# Fitting a minibinder to a DUF2769 protein

The surface this binder covered on its target, a DUF2769 domain-containing protein from Methanobacteriales, was a mix of loops and short helices. A cysteine-rich stretch ran through a proline and a threonine, then on toward a loop bearing an isoleucine and a phenylalanine.

Target sequence: MDRFQEEYTRIMAMDKIEMQEEVKRLSEDCACPSCPSYKECDEKLFCILGESKCIKDEKGCLCPTCLVASTLGIGISRNFYCTRGSEMDQRTKP

The 91-residue starting minibinder: QSERELQEEALRELIRLVDAGEFTEEAIDELAREYRSRGVSPELMEVLIRAAANYKNMRGLGHSKEEFLRLVGKVLRRLARNMFLRVARQQ

In silico complex, binder last:
């Protein structure tokens, strides 16, 4: 199990209150608001939470540099989580 | 040389490799060894390498070098601060 799966398992094992606090903490470091593709729809952490409801255009991606992605052990082989789905979504696609 | 100046130097060297078409595993490893010997932590070096790979992709999408460096500069300053705090807590 790679570093991301270890971190993902840790987060998913949290109770609801702990997970809300972890998501809030990670959101403070999320690069998505600075990204060329970002639209202000009160959404972040697409790498964990999944595809955006608002973002439709792939104008650029800062996730490889993002602190959250680095902290969670997300590699650089996938990107555009806002339009293509979370890291887990993309790992499970053919 | 300050930690910030050293990390900025390391990133510029990685960007130079991308611009020269020399962003290879061997060249990256050589730079990583050099900057690690000069005090750049392995964790920070990983972040800088990720930023250079991000630069390569962003240039492929039509973004200028200056535009990318401006956008990522805010992220890298936060990352460097947080990584320093993590190292301090491990001791």
């Amino acid at each position: 199990m790679d570093r991301f799966q270890e971190e993902y398992t840790r987060i998913m094992a949290m109770d609801k209150i702990e997970m809300q606090e972890e998501v809030k903490r990670l959101s403070e470091d999320c690069a998505c608001p600075s990204c060329p593709s970002y639209k202000e729809c009160d959404e972040k952490l697409f790498c964990i939470l999944g595809e955006s409801k608002c973002i439709k255009d792939e104008k650029g991606c800062l996730c490889p540099t993002c602190l959250v992605a680095s902290t969670l052990g997300i590699g650089i082989s996938r990107n555009f989580y806002c339009t293509r789905g979370s890291e887990m979504d993309q790992r499970t696609k053919p | 040389q300050s930690e910030r100046e050293l990390q900025e130097e390391a990133l510029r060297e990685l960007i130079r490799l991308v611009d020269a078409g020399e962003f290879t595993e061997e060249a990256i490893d050589e730079l990583a060894r050099e900057y690690r010997s000069r005090g750049v932590s392995p964790e920070l070096m990983e972040v800088l390498i990720r930023a250079a790979a991000n630069y390569k992709n962003m240039r492929g999408l039509g973004h200028s070098k200056e535009e990318f460096l401006r956008l990522v500069g805010k992220v890298l300053r936060r990352l460097a601060r947080n990584m320093f705090l993590r190292v301090a807590r491990q001791q």

All the structures and binding outcomes here came from computation, and none was measured.

The binder laid helix 3 across target Pro64 and Ile76, and helix 4 across target Thr65 and Leu67. Each mutant was made from the best design so far, called the parent.

## Helices 3 and 4

The first mutant combined R50S and V75F. Binder Arg50 had hydrogen-bonded to the backbone of target Pro64 and Ile74, while binder Val75 rested on target Thr65. The mutant was predicted to bind more loosely, and no reliable pose emerged. Serine was probably too short to replace those bonds, though the bulky phenylalanine may also have mattered.

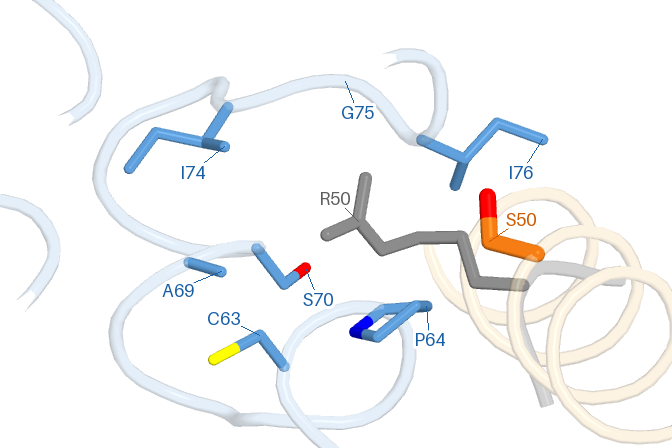
R50S overlaid on the parent's pose near target Pro64 and Ile74, with the old side chain gray, the new one orange and target residues blue. Each close-up shows one of several predicted models, with close polar atoms joined by dashes; the discussion ignores those that don't recur across predictions.

M58F and L79E changed a methionine lying against target Pro36 and Gly60 and a leucine against target Thr65 and Leu67. The predicted call was essentially no change in binding, so the parent stayed. The phenylalanine additionally reached target Cys61 and Leu62, while the glutamate left Thr65 and bonded to the Leu67 backbone. Gains and losses may have cancelled.

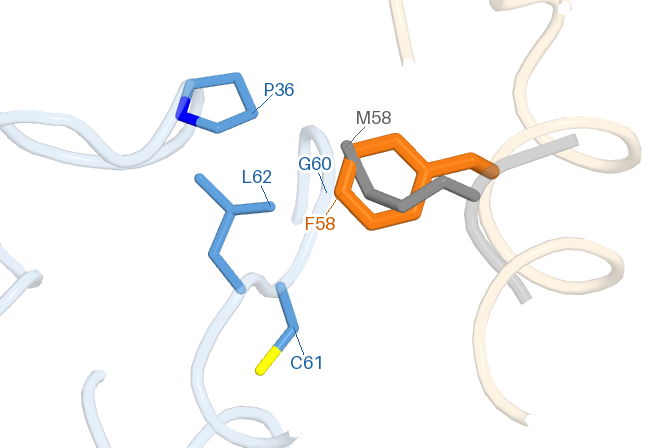
M58F beside target Pro36, Gly60, Cys61 and Leu62.

Q7R altered a helix 1 glutamine with no lasting target contact, and N82E an asparagine touching target Leu67. Modelled engagement of the target intensified greatly, and this mutant became the parent. The arginine made no steady contact, the glutamate still touched Leu67, and binder Glu46 gained a hydrogen bond to target Ser70. Such modest changes did not explain so large a gain.

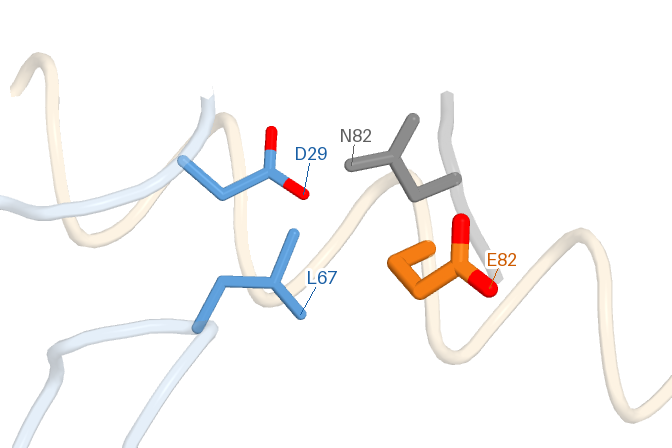
N82E beside target Asp29 and Leu67.

R78V replaced an arginine that grazed target Glu28, Asp29 and Leu67, and L79Y the leucine on target Thr65 and Leu67. The substitutions reduced predicted affinity. The valine found no partner, and the tyrosine traded Leu67 for target Ser70, which lost its bond to binder Glu46. The larger ring may have crowded that bond out.

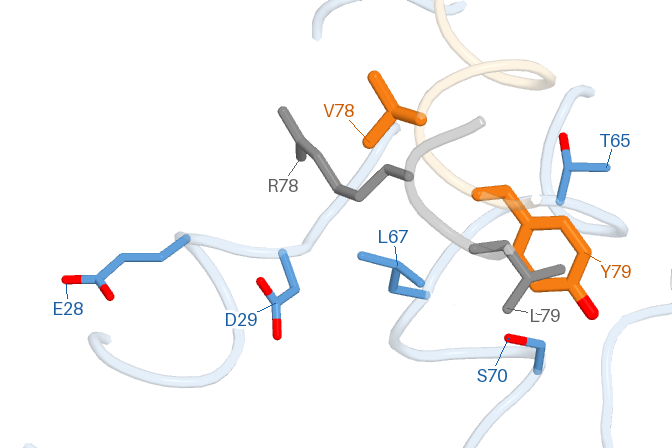
L79Y and R78V near target Asp29, Thr65, Leu67 and Ser70.

## Around target Pro64 and Thr65

N54T came with L79E, again replacing the leucine on target Thr65 and Leu67. Binder Asn54 had hydrogen-bonded to the backbone of target Cys61 and Thr65, and to the Thr65 side chain. Computed affinity went down. The new threonine only brushed that site and the glutamate made no steady contact, suggesting a poorer fit on both helices.

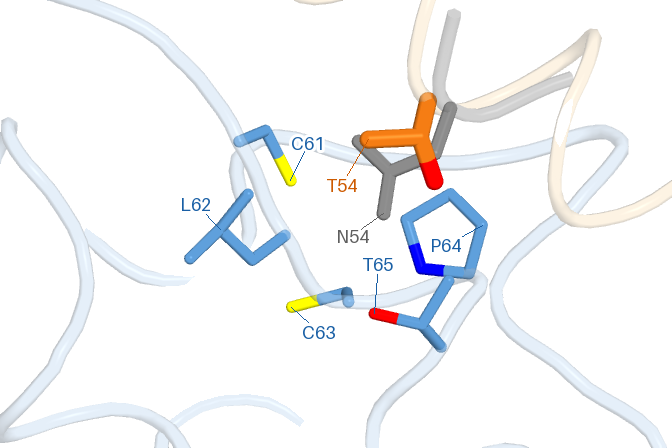
N54T beside target Cys61 through Thr65.

F23I changed a loop residue resting on target Ile76, and R50N the arginine bonded to target Pro64 and Ile74. With both applied, expected binding was greatly reduced. The pose shifted, the new isoleucine lost touch with the target, and the asparagine met Pro64 and Ile76 without the backbone bonds, probably for lack of reach.

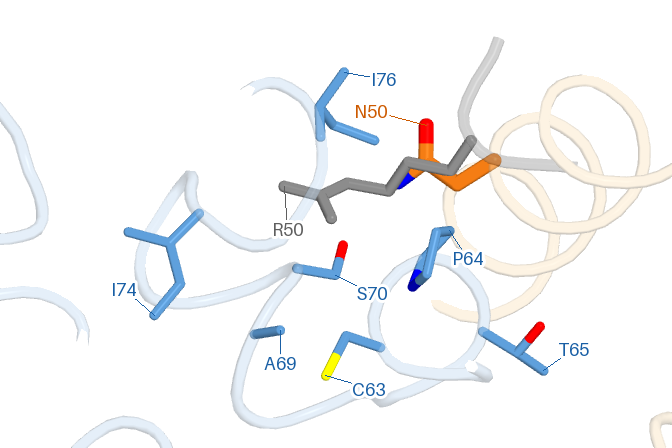
R50N among target Pro64, Ser70, Ile74 and Ile76.

R50Q, A51R, N54E and L76K replaced the binder's two backbone-bonding residues on helix 3, plus an alanine and a leucine that skimmed target Thr65. This mutant was predicted to bind far more loosely and had no dependable pose. Three new charges around Thr65 may have been costly to bury.

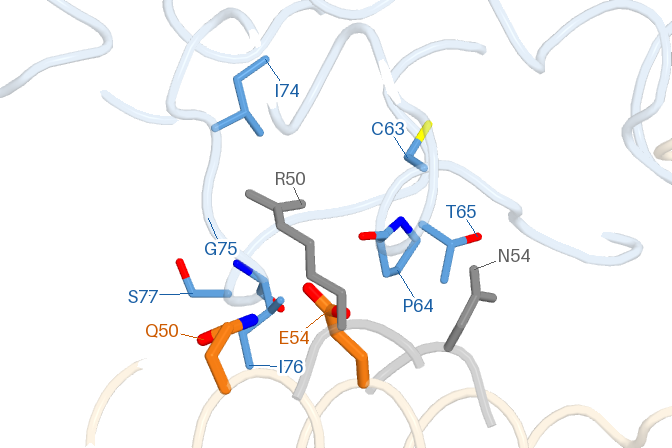
R50Q and N54E overlaid on the parent's pose near target Pro64, Thr65 and Ile74.

R50K and N54I changed the same bonding pair, alongside M58N and L61E, whose old side chains both touched target Gly60, the leucine also reaching Phe80. The prediction called for much weaker binding. The lysine bonded to target Ser70 instead of the backbone, the isoleucine kept only packing contacts, the asparagine bonded to target Cys61, and the glutamate moved to target Lys59. Lysine's single amine probably could not bridge carbonyls as arginine had, though any of the four could have contributed.

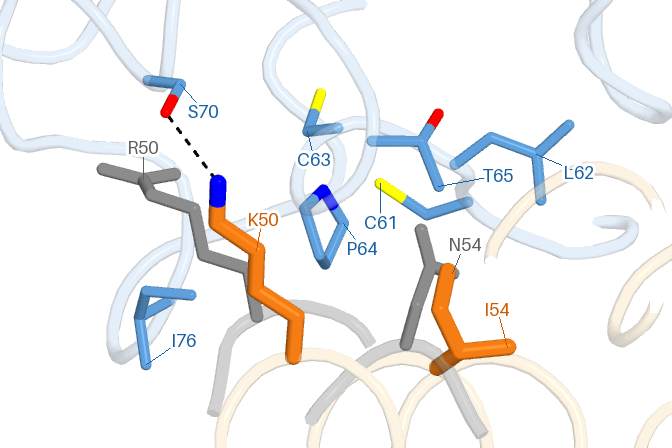
R50K and N54I near target Cys61, Pro64, Thr65 and Ser70.

N54Q, G60A, H63R and E82N followed. Binder Asn54 had bonded to target Cys61 and Thr65, His63 to the backbone of target Lys59, and Glu82 had touched target Leu67; the glycine had no steady partner. Predicted engagement waned. The glutamine kept bonds to Cys61 and the Thr65 side chain, and the new asparagine bonded to target Thr71. Losing the backbone bonds to Lys59 and Thr65 may have outweighed that addition.

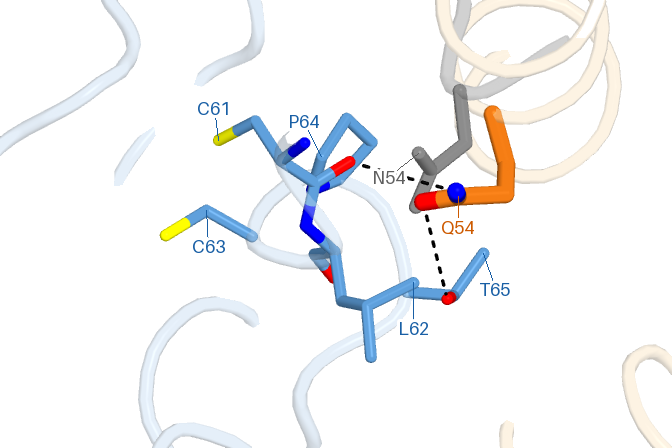
N54Q beside target Cys61 through Thr65.

## Helix 4 and its neighbours

L71M changed a leucine against target Pro36, and M83N a methionine just reaching target Ser70. Computed affinity fell sharply. The new methionine added target Leu62 and the asparagine bonded to target Asp29, but the pose shifted and binder Asn54 lost its bonds to target Thr65. Contacts at the edge apparently came at the centre's expense.

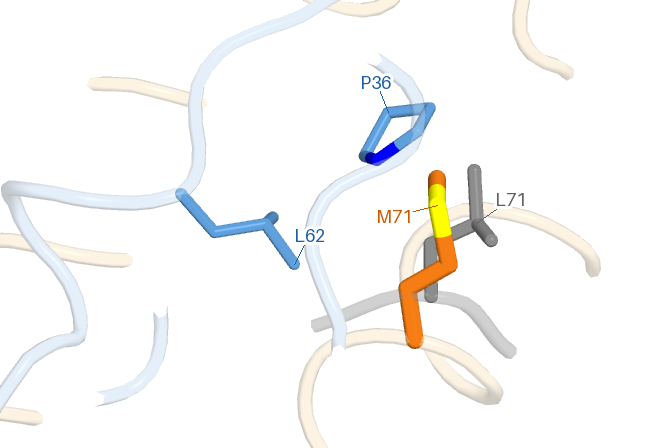
L71M beside target Pro36 and Leu62.

N54A, R70L, L71Q and L79E replaced the asparagine bonded to target Cys61 and Thr65, an arginine without steady contacts, and leucines on target Pro36 and on Thr65 and Leu67. The substitutions lowered predicted affinity. The glutamine retained Pro36, but the alanine reached only target Pro64, and the new leucine and glutamate held nothing. Thinner coverage of Thr65 was a plausible cause.

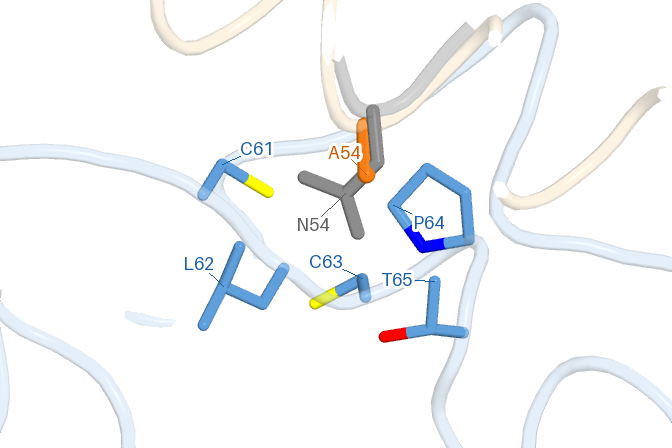
N54A beside target Cys61 through Thr65.

A53D, N54Q, V75L and L79P changed an alanine against target Ile76 and three residues touching target Thr65. With these applied, binding was expected to be much reduced, and the complex could not be placed reliably. Proline could have disrupted helix 4, and aspartate likely suited the nonpolar Ile76 poorly.

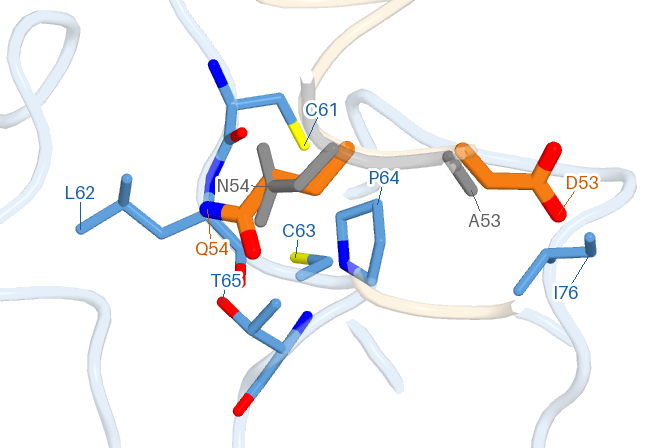
N54Q and A53D overlaid on the parent's pose near target Pro64, Thr65 and Ile76.

V72T and L79M changed two nonpolar residues resting on target Thr65. The mutant was predicted to bind much more loosely. The new threonine only grazed target Leu62, the methionine exchanged target Leu67 for Cys66, and binder Asn54 lost its backbone bonds. Small changes on helix 4 seemed to disturb helix 3 as well.

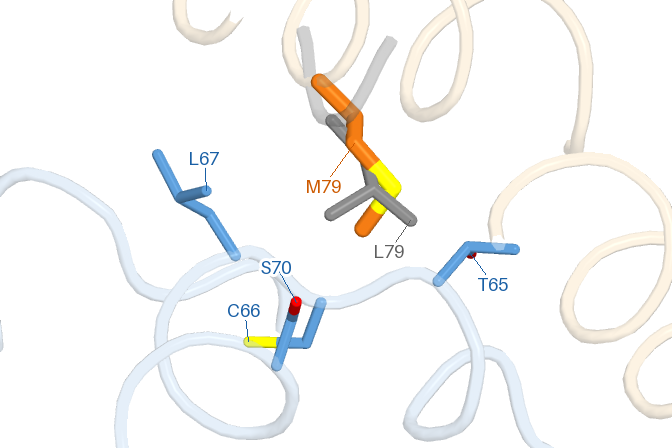
L79M near target Thr65, Cys66, Leu67 and Ser70.

M58L, L61M, L71F and L79H replaced residues whose target contacts included Gly60, Phe80, Pro36 and Thr65, respectively. The predicted call was a large loss of binding. The first three kept their partners and added others, but the histidine touched only target Leu67, and binder Glu46 lost its bond to target Ser70. The contacts did not readily explain the size of the drop.

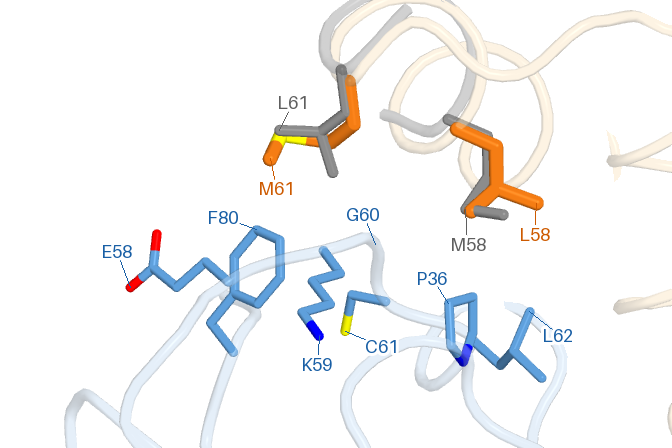
L61M and M58L near target Lys59, Gly60, Leu62 and Phe80.

N54M, V72T, V75L and E82N changed the asparagine bonded to target Cys61 and Thr65, two valines on Thr65, and the glutamate on target Leu67. Modelled engagement intensified, making this the new parent. In a shifted pose, the methionine lay across target Leu62, Pro64 and Thr65, and the restored asparagine bonded to the Thr65 backbone. Binder Thr72 and Leu75 made little or no contact.

Elsewhere, binder Glu25, Glu46 and Ile49 picked up target Ser77, Arg3 and Ile76, respectively. The gain may have come from this reseating as a whole, since every mutation except N54M had also appeared in a losing mutant, and none was tested alone.

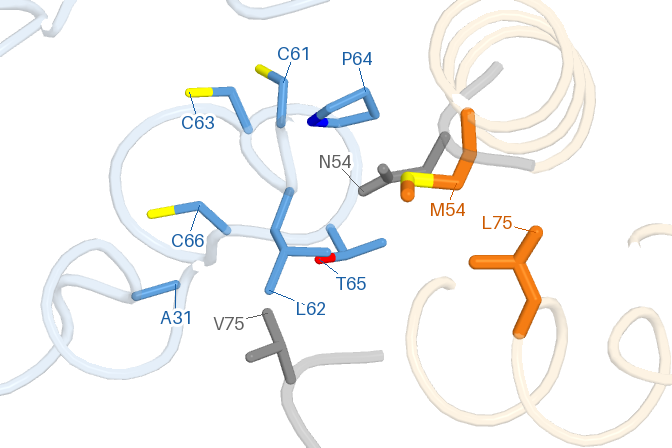
N54M and V75L near target Ala31, Leu62, Pro64 and Thr65.

## Along target Ile76 and Phe80

I49W and R50W replaced an isoleucine on target Ile76 and the arginine, now bonded to the backbone of target Pro64, Ala69 and Ile74. The substitutions greatly reduced predicted affinity, leaving no trustworthy pose. Adjacent tryptophans were probably too bulky and could not reproduce arginine's bonds.

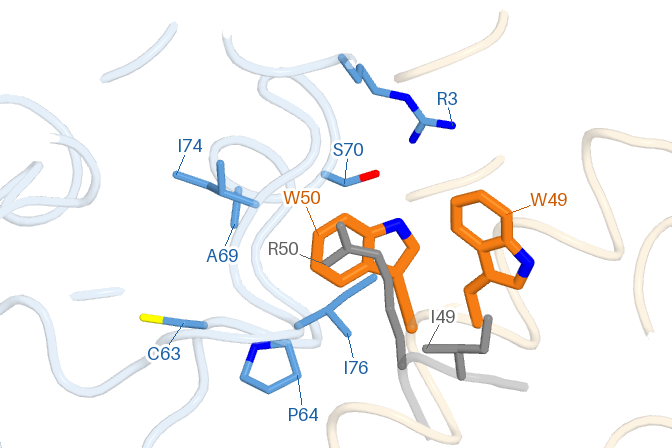
R50W and I49W overlaid on the parent's pose near target Pro64, Ala69, Ile74 and Ile76.

A53E changed the alanine against target Pro64 and Ile76, and N57L an asparagine bonded to target Asn79 and the Cys61 backbone. Computed affinity went far down. Both new residues stayed in contact, but leucine could not form those bonds, the pose moved, and binder Phe23 and Ile49 lost target Ile76. The larger, charged glutamate may have pried that nonpolar cluster apart.

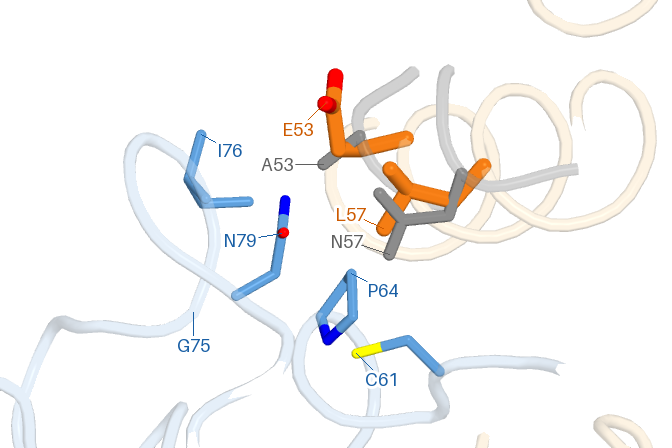
N57L and A53E near target Cys61, Pro64, Ile76 and Asn79.

L61R replaced the leucine on target Gly60 and Phe80, and N82D the asparagine bonded to the backbone of target Thr65. With both applied, expected binding dropped steeply, and no convincing pose remained. Aspartate's side chain could not donate a hydrogen bond, and arginine was likely a poor partner for Phe80.

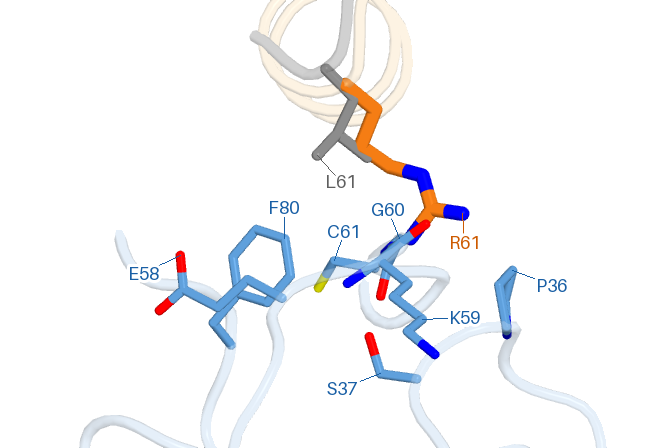
L61R overlaid on the parent's pose near target Lys59, Gly60 and Phe80.

V40I, L44V, L61A and L75V changed two residues without steady target contacts, the leucine on target Gly60 and Phe80, and a leucine skimming target Thr65. The mutant was predicted to bind far more loosely. The alanine touched only target Lys59, while the other three still made little or no contact. Lost nonpolar bulk may have been responsible, though changes within the binder could also have contributed.

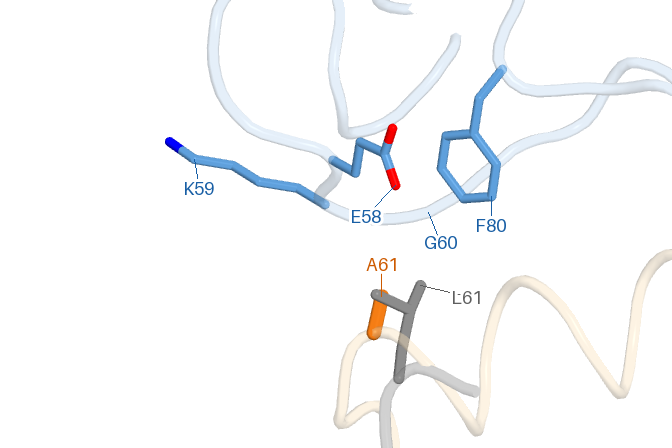
L61A near target Glu58, Lys59, Gly60 and Phe80.

## The whole interface

The best design carried Q7R, N54M, V72T and V75L, with position 82 back at asparagine, and was predicted to bind far better than the start.

Its sequence: QSERELREEALRELIRLVDAGEFTEEAIDELAREYRSRGVSPELMEVLIRAAAMYKNMRGLGHSKEEFLRLTGKLLRRLARNMFLRVARQQ

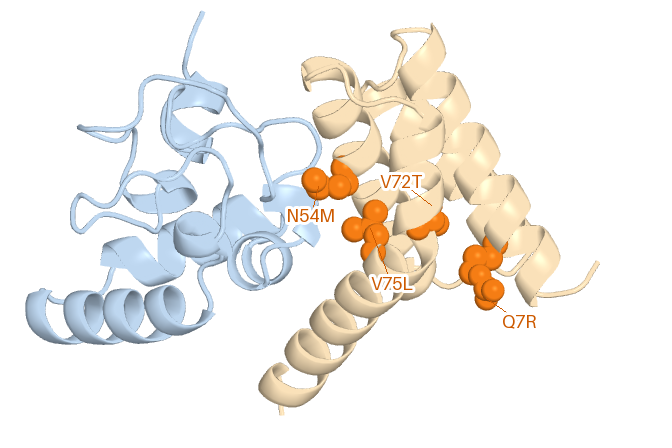
The final complex, with the target pale blue, the binder pale orange and side chains that differ from the start as orange spheres.

The predictions favored a binder that hydrogen-bonded to the target's exposed backbone and covered the nonpolar patches beside it. Binder Arg50 bridged target Pro64, Ala69 and Ile74, and every mutant replacing it fared worse, even with lysine. Binder Asn57 and Asn82 added backbone bonds, although glutamate at 82 had served in an earlier pose. At the rim, binder Glu25, Glu46 and Arg89 paired with target Arg78, Arg3 and Asp29.

For packing, the predictions favored binder Phe23, Ile49 and a small Ala53 around target Ile76, Leu61 against target Phe80, and Leu79 against target Thr65. Binder position 54 worked as a hydrogen-bonding asparagine or, in the shifted pose, a flexible methionine. The changes to avoid were charges at binder positions 53 and 61, a shrunken side chain at 61, tryptophans at 49 and 50, and proline in helix 4. Because mutations always came in groups, each of these preferences remained an inference.